The target is protein YecM from Escherichia coli.

Target sequence: MANWQSIDELQDIASDLPRFIHALDELSRRLGLNITPLTADHISLRCHQNATAERWRRGFEQCGELLSENMINGRPICLFKLHEPVQVAHWQFSIVELPWPGEKRYPHEGWEHIEIVLPGDPETLNARALALLSDEGLSLPGISVKTSSPKGEHERLPNPTLAVTDGKTTIKFHPWSIEEIVASEQSA

Starting minibinder sequence: MSNEEEAKRWYEKNLNKVGDDPKFQKELLRVRAAKKLERAIARGASEFEIEALRRIIAYIDAGDYDGIVEELAKALEDPEFKKEFFKGE

Here is the predicted structure of the unmutated complex.
Amino acid sequence: MANWQSIDELQDIASDLPRFIHALDELSRRLGLNITPLTADHISLRCHQNATAERWRRGFEQCGELLSENMINGRPICLFKLHEPVQVAHWQFSIVELPWPGEKRYPHEGWEHIEIVLPGDPETLNARALALLSDEGLSLPGISVKTSSPKGEHERLPNPTLAVTDGKTTIKFHPWSIEEIVASEQSA
Amino acid sequence: MSNEEEAKRWYEKNLNKVGDDPKFQKELLRVRAAKKLERAIARGASEFEIEALRRIIAYIDAGDYDGIVEELAKALEDPEFKKEFFKGE
């Protein structure tokens, strides 16, 4: 099967990957975050136009399978499992999240975040994630931290999320793997 | 800047980092104060510094803004405490 980087519809995000890898390394370093021992289970895109999201979807369908599609405020968020993973430093991401654009405008069209799994009690996720970040990083201007409890159409598990960002690149922390979330949404 | 003003600024800077969720604000303050206490213990800091940080953490746990600010402002009168507290800030 073709590697995702050879797919014509995906050439812009193939060209974007080196930028994202560098930006992720810089953000991790500024945060004092040692990502090497951590498990990350998926990587996510942002785009500005529905047509771009549709083109990327056509591309991912040539090199992977649609795992799920959730509708949020009338826009799809798709998960794809690729036959060949996206290589980011020492991580291999087989799962790509593709959200159609919403009202929030992201500054960069392309790769935007990774999601790290911190197993444990959802009620302590925020504290566990914050403990991994240095005081120096949390004090930097331009670094912000947000928390949320995303609600899917068929939500079954409490899934708090802590996101830390420099405005361009984001690292997110969840208590559940993306596979556990997808399975929970499909059961019952 | 007075010690009271510095204490308020530290408190507000941390809250501005995370938005308006009171539970998350408390979690952030707790983690940051706990890291300062952990470093103080590892460094062999004075009983004064360690007990001041423990009292600040207790006020954070209680959600007592006035207590946090008053206790921190008092501790900042000690120059060594002030120097160490603001390392990495």

None of these binders has been made or assayed; their structures and the effects on binding are all predictions.

## Candidate 1: K35F/G88T

K35F/G88T scores far below the starting design, which is retained. At the start, binder K35 in helix 2 hydrogen-bonds to the backbone of target A131 and L133, while G88, in the binder's terminal loop, only grazes the target. A phenyl ring cannot donate those hydrogen bonds, which may explain the loss. However, the mutant has no reliably modelled complex, and G88T could also contribute.

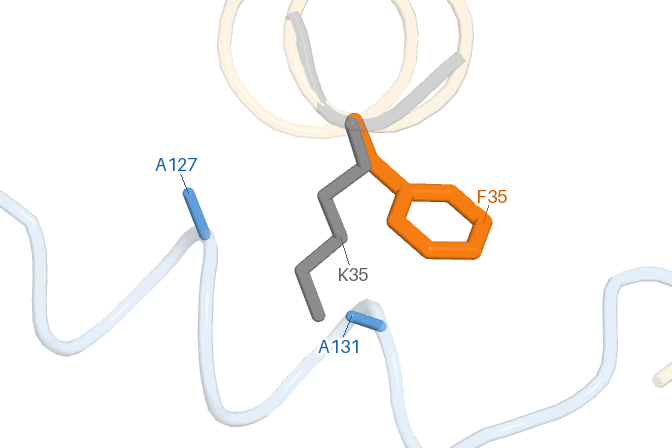
K35F near target A127 and A131, with the old binder laid onto the new pose, the old side chain gray, the new one orange and target residues blue. Throughout, dashed lines are the polar contacts of just the one model drawn; the discussion ignores those that don't recur across predictions.

## Candidate 2: V18D/R39H

V18D/R39H is predicted to be very harmful and is dropped. Binder V18 in helix 1 lies at the edge of target V145, and R39 in helix 2 forms a salt bridge with target D135. Aspartate would bring a charge beside a nonpolar residue, and the shorter, mostly neutral histidine is a poor salt-bridge partner. Either might be why the binder can no longer be placed with confidence.

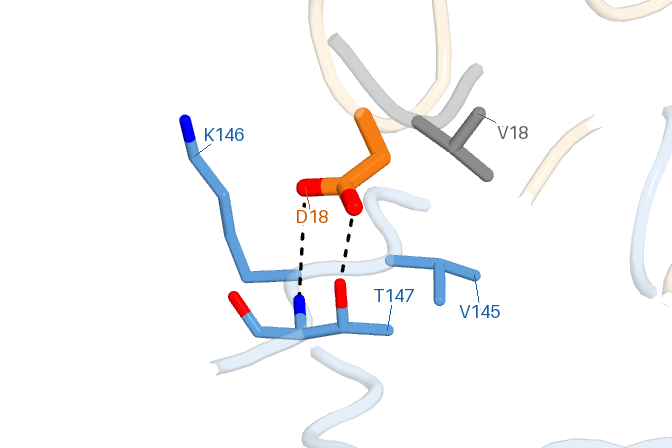
V18D with target V145, K146 and T147.

## Candidate 3: I68Q

I68Q outperforms the starting design in silico and becomes the best design so far. Position 68 lies in binder helix 4, where neither isoleucine nor glutamine keeps in contact with the target, so the contacts do not explain the gain.

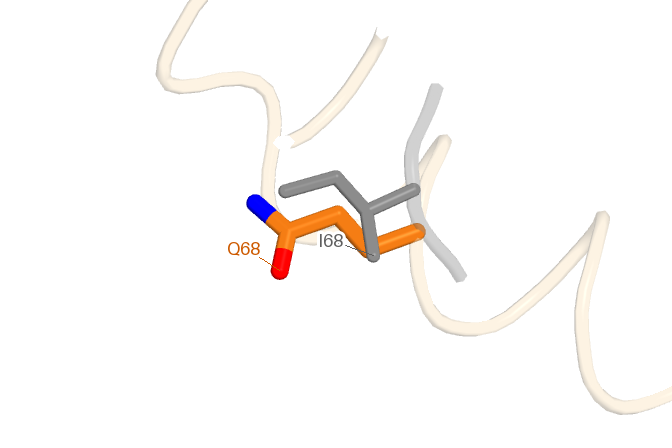
I68Q, with no target residue near enough to draw.

## Candidate 4: V18I

Adding V18I gives a design that ranks worse than I68Q alone, so valine stays. The larger side chain packs against target V145, but the backbone hydrogen bond between that residue and binder K17 disappears. Binder F24 also loses target K146, and binder R32 loses its bond to the backbone of target D135. The extra methyl group may buy local packing at the cost of shifting the wider interface.

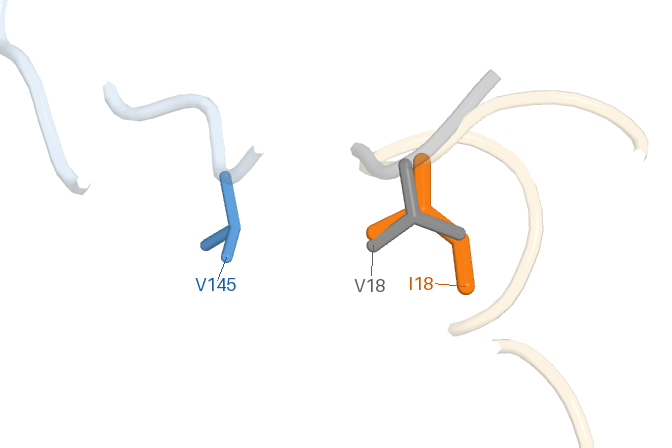
V18I beside target V145.

## Candidate 5: K17W/E27D

K17W/E27D is predicted to be harmless but brings no clear gain, and it is not adopted. From helix 1, binder K17 hydrogen-bonds to the backbone of target L138, L140 and I143. Tryptophan keeps only the bond to I143 but lies against target L130, L138 and V145, so nonpolar packing may compensate. In helix 2, the shorter D27 gives up the hydrogen bond that E27 makes to target N126.

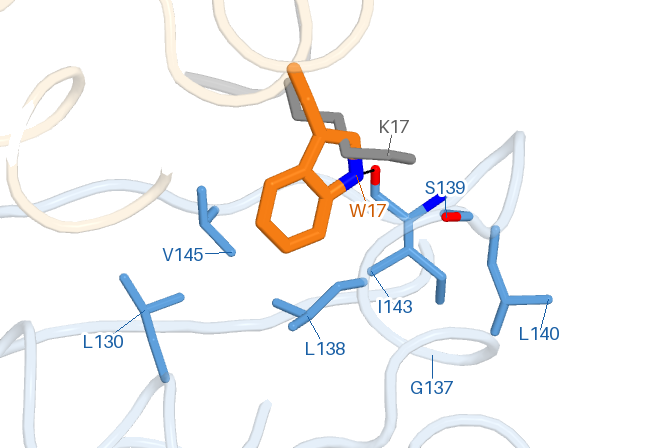
K17W among target L130, G137, L138, S139, L140, I143 and V145.

## Candidate 6: F24W/E89Y

F24W/E89Y greatly underperforms the best design so far in silico and is discarded. Binder F24 in helix 2 fits against target N126, V145, K146, T147 and L162, and the binder's terminal E89 hydrogen-bonds to target S139. Tryptophan may be too bulky for the site, but with no trustworthy bound structure and E89Y also present, the cause is uncertain.

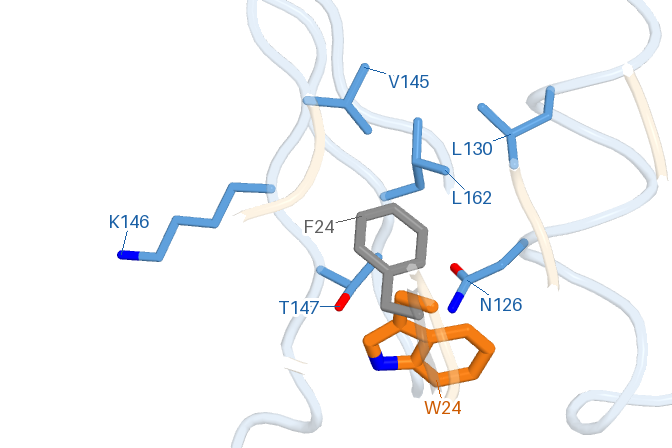
F24W with target N126, L130, V145, K146, T147 and L162.

## Candidate 7: K13N/K35S

With K13N/K35S, the binder scores below the best design so far, and both lysines stay. In helix 1, asparagine loses the packing and hydrogen bond that K13 makes with target S139. Serine at binder position 35 no longer bonds to the backbone of target A131 and L133. Both replacements seem too short to do the work of lysine, though their effects cannot be separated.

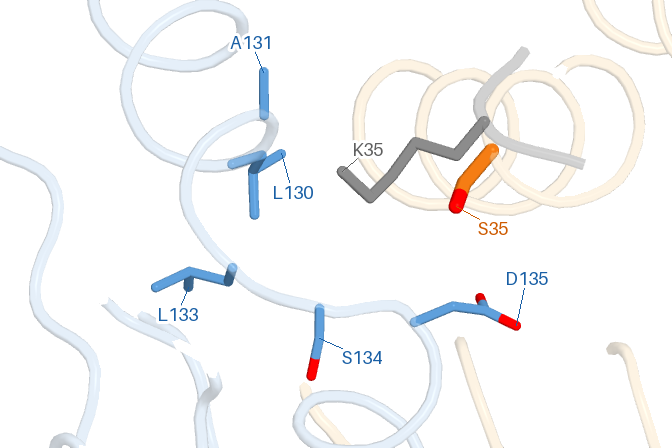
K35S with target L130, A131, L133, S134 and D135.

## Candidate 8: K17N/D21Q

K17N/D21Q ranks far worse than the best design so far and is set aside. No dependable binding mode emerges. Binder D21, in a loop, has no lasting target contact in the parent design, so suspicion falls on position 17. Asparagine plausibly lacks both lysine's reach to the target backbone and tryptophan's broad packing surface.

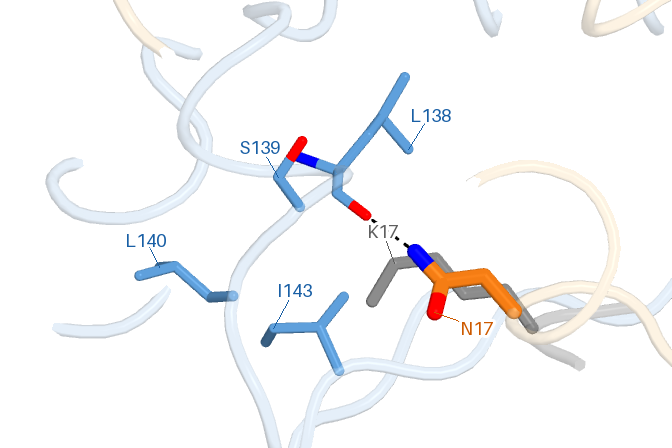
K17N near target L138, S139, L140 and I143.

## Candidate 9: V31L/R32N

The prediction for V31L/R32N is strongly harmful, and neither mutation is kept. Both sit in binder helix 2, where V31 rests on target A127 and L130. Binder R32 forms a salt bridge with target D135, hydrogen-bonds to its backbone and to target S139, and packs against target L138. Asparagine has neither arginine's charge nor its length, and leucine may crowd position 31, but the modelled complex is too uncertain to confirm either idea.

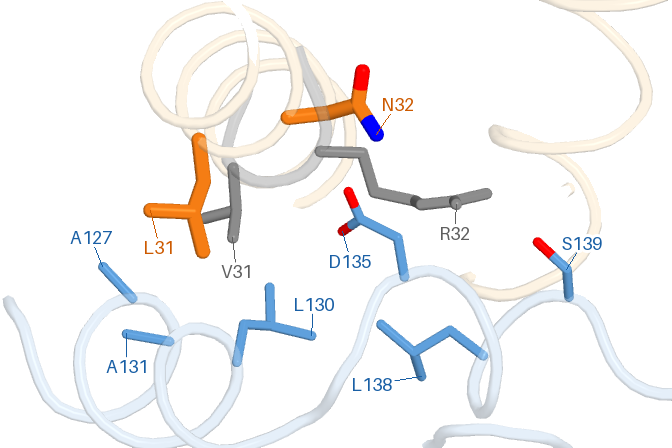
V31L/R32N with target A127, L130, A131, D135, L138 and S139.

## Candidate 10: E27W

E27W alone scores far below the best design so far and is rejected. The binder's glutamate hydrogen-bonds to target N126, whereas the tryptophan variant finds no convincing placement. Candidate 5 gives up the same bond at no net cost, albeit alongside K17W, so the bulky ring is a likelier problem than the missing bond.

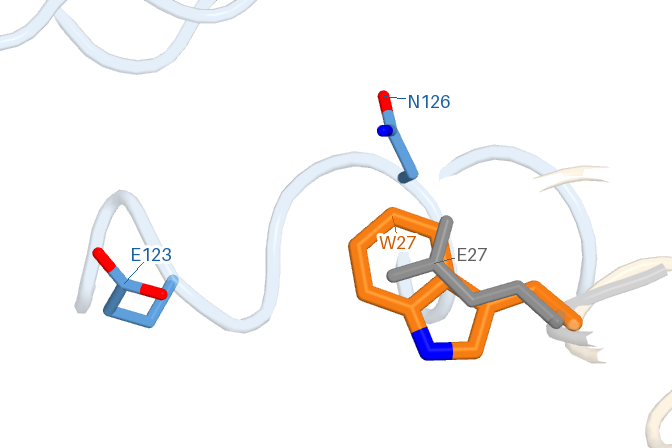
E27W near target E123 and N126.

## Candidate 11: L28M/R32H

In silico, L28M/R32H underperforms by a wide margin, leaving the best design so far unchanged. Binder L28 in helix 2 ordinarily touches target L130, but the mutant's contacts cannot be reliably assigned. Like asparagine in candidate 9, histidine probably cannot reproduce arginine's hold on target D135. Neither candidate changes R32 alone, so this remains an inference.

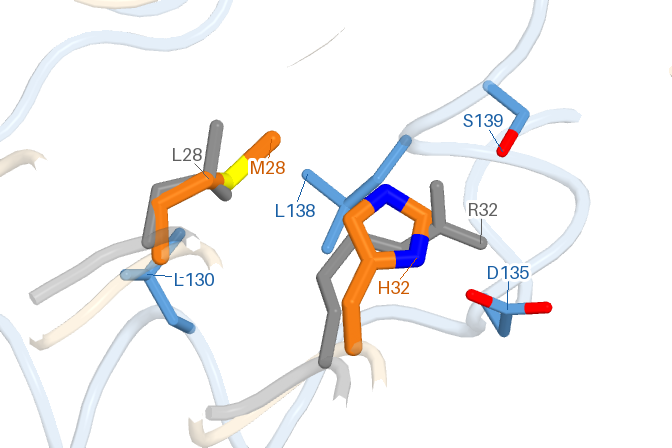
L28M/R32H with target L130, D135, L138 and S139.

## Candidate 12: N16E/A62K

N16E/A62K is predicted to be helpful and joins I68Q in the best design so far. Binder positions 16, in helix 1, and 62, in helix 3, make no consistent target contact before or after mutation. The only contact change is a lost hydrogen bond from binder K35 to the backbone of target A131, which does not account for the improvement.

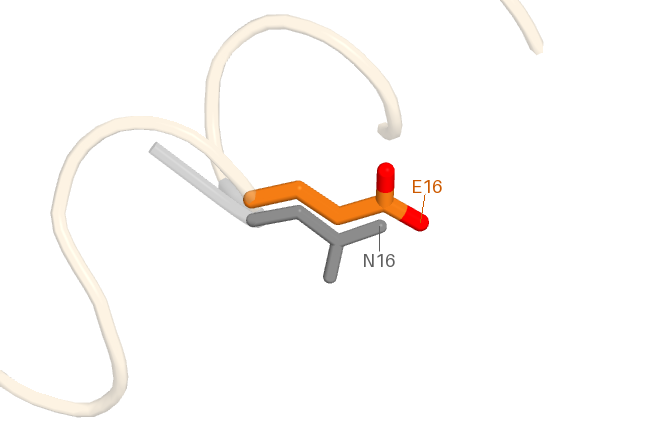
N16E, with no target residue within drawing range.

## Candidate 13: E6K/F24L

E6K/F24L scores far above the best design so far and takes its place. Leucine keeps phenylalanine's packing against target N126, V145, K146 and L162, releasing T147. Binder K17 and L28 gain packing on target L138, binder R32 shifts its packing from target D135 to S139, and binder E89 loses its bond to S139.

A smaller side chain at position 24 may let the binder settle more snugly, which would also fit the result with tryptophan in candidate 6. Position 6 in helix 1 has no sustained target contact, but its charge reversal may share the credit.

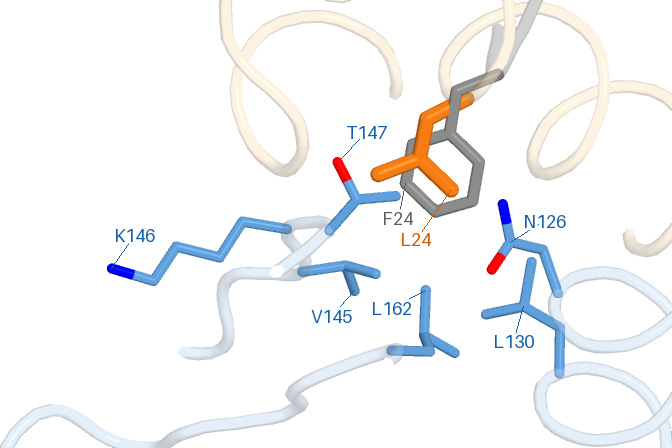
F24L with target N126, L130, V145, K146, T147 and L162.

## Candidate 14: D21N/K35H

D21N/K35H ranks about level with the best design so far and is not carried forward. Binder D21 by now hydrogen-bonds to target T147, which asparagine merely brushes. Histidine at binder position 35 loses the bond to the backbone of target A131 but keeps the one to L133 and still packs against A131 and D135. Set beside the phenylalanine and serine variants, this suggests that the position needs a hydrogen-bond donor long enough to reach the target backbone.

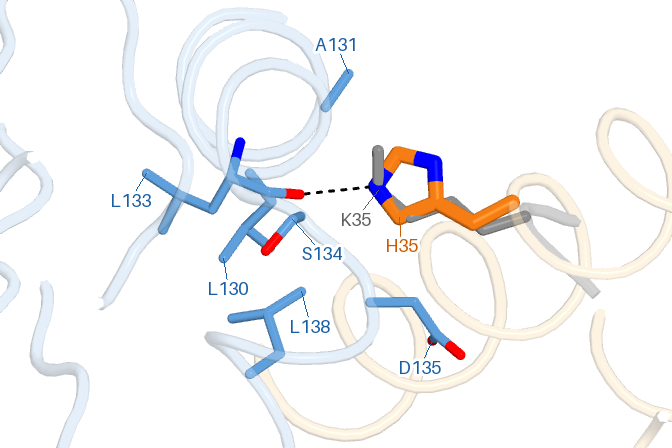
K35H with target L130, A131, L133, S134, D135 and L138.

## The resulting design

The best design overall is candidate 13, which carries E6K/N16E/F24L/A62K/I68Q. It ranks far better than the start, and its interface is predicted with confidence.

Final sequence: MSNEEKAKRWYEKNLEKVGDDPKLQKELLRVRAAKKLERAIARGASEFEIEALRRIIAYIDKGDYDGQVEELAKALEDPEFKKEFFKGE

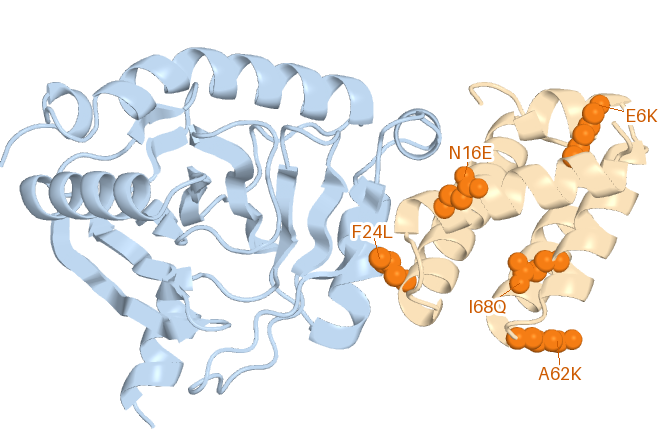
The whole final complex, with the target pale blue, the binder pale orange and side chains that differ from the start as orange spheres.

The predictions favor a binder that meets YecM mainly through helix 2, supported by position 17 in helix 1. Medium-sized aliphatic side chains suit the nonpolar part of the site: binder L24 lies against target V145 and L162, L28 against target L130 and L138, and V31 against target L130. Long, positive side chains suit the region around target D135, which forms salt bridges with binder R32, K36 and R39.

Exposed target backbone calls for donors with reach. Lysine serves at binder positions 17 and 35, with tryptophan apparently tolerated at 17 and histidine at 35. Binder D21 and E27 add hydrogen bonds to target T147 and N126 that seem more dispensable.

The predictions argue most directly against tryptophan at binder position 27 and isoleucine at 18. Paired mutations also caution against tryptophan at 24, aspartate at 18, short polar residues at 13, 17 or 35, phenylalanine at 35, and replacing R32 or R39. Positions away from the interface deserve attention too, since I68Q and N16E/A62K improve predicted binding without any steady contact with the target.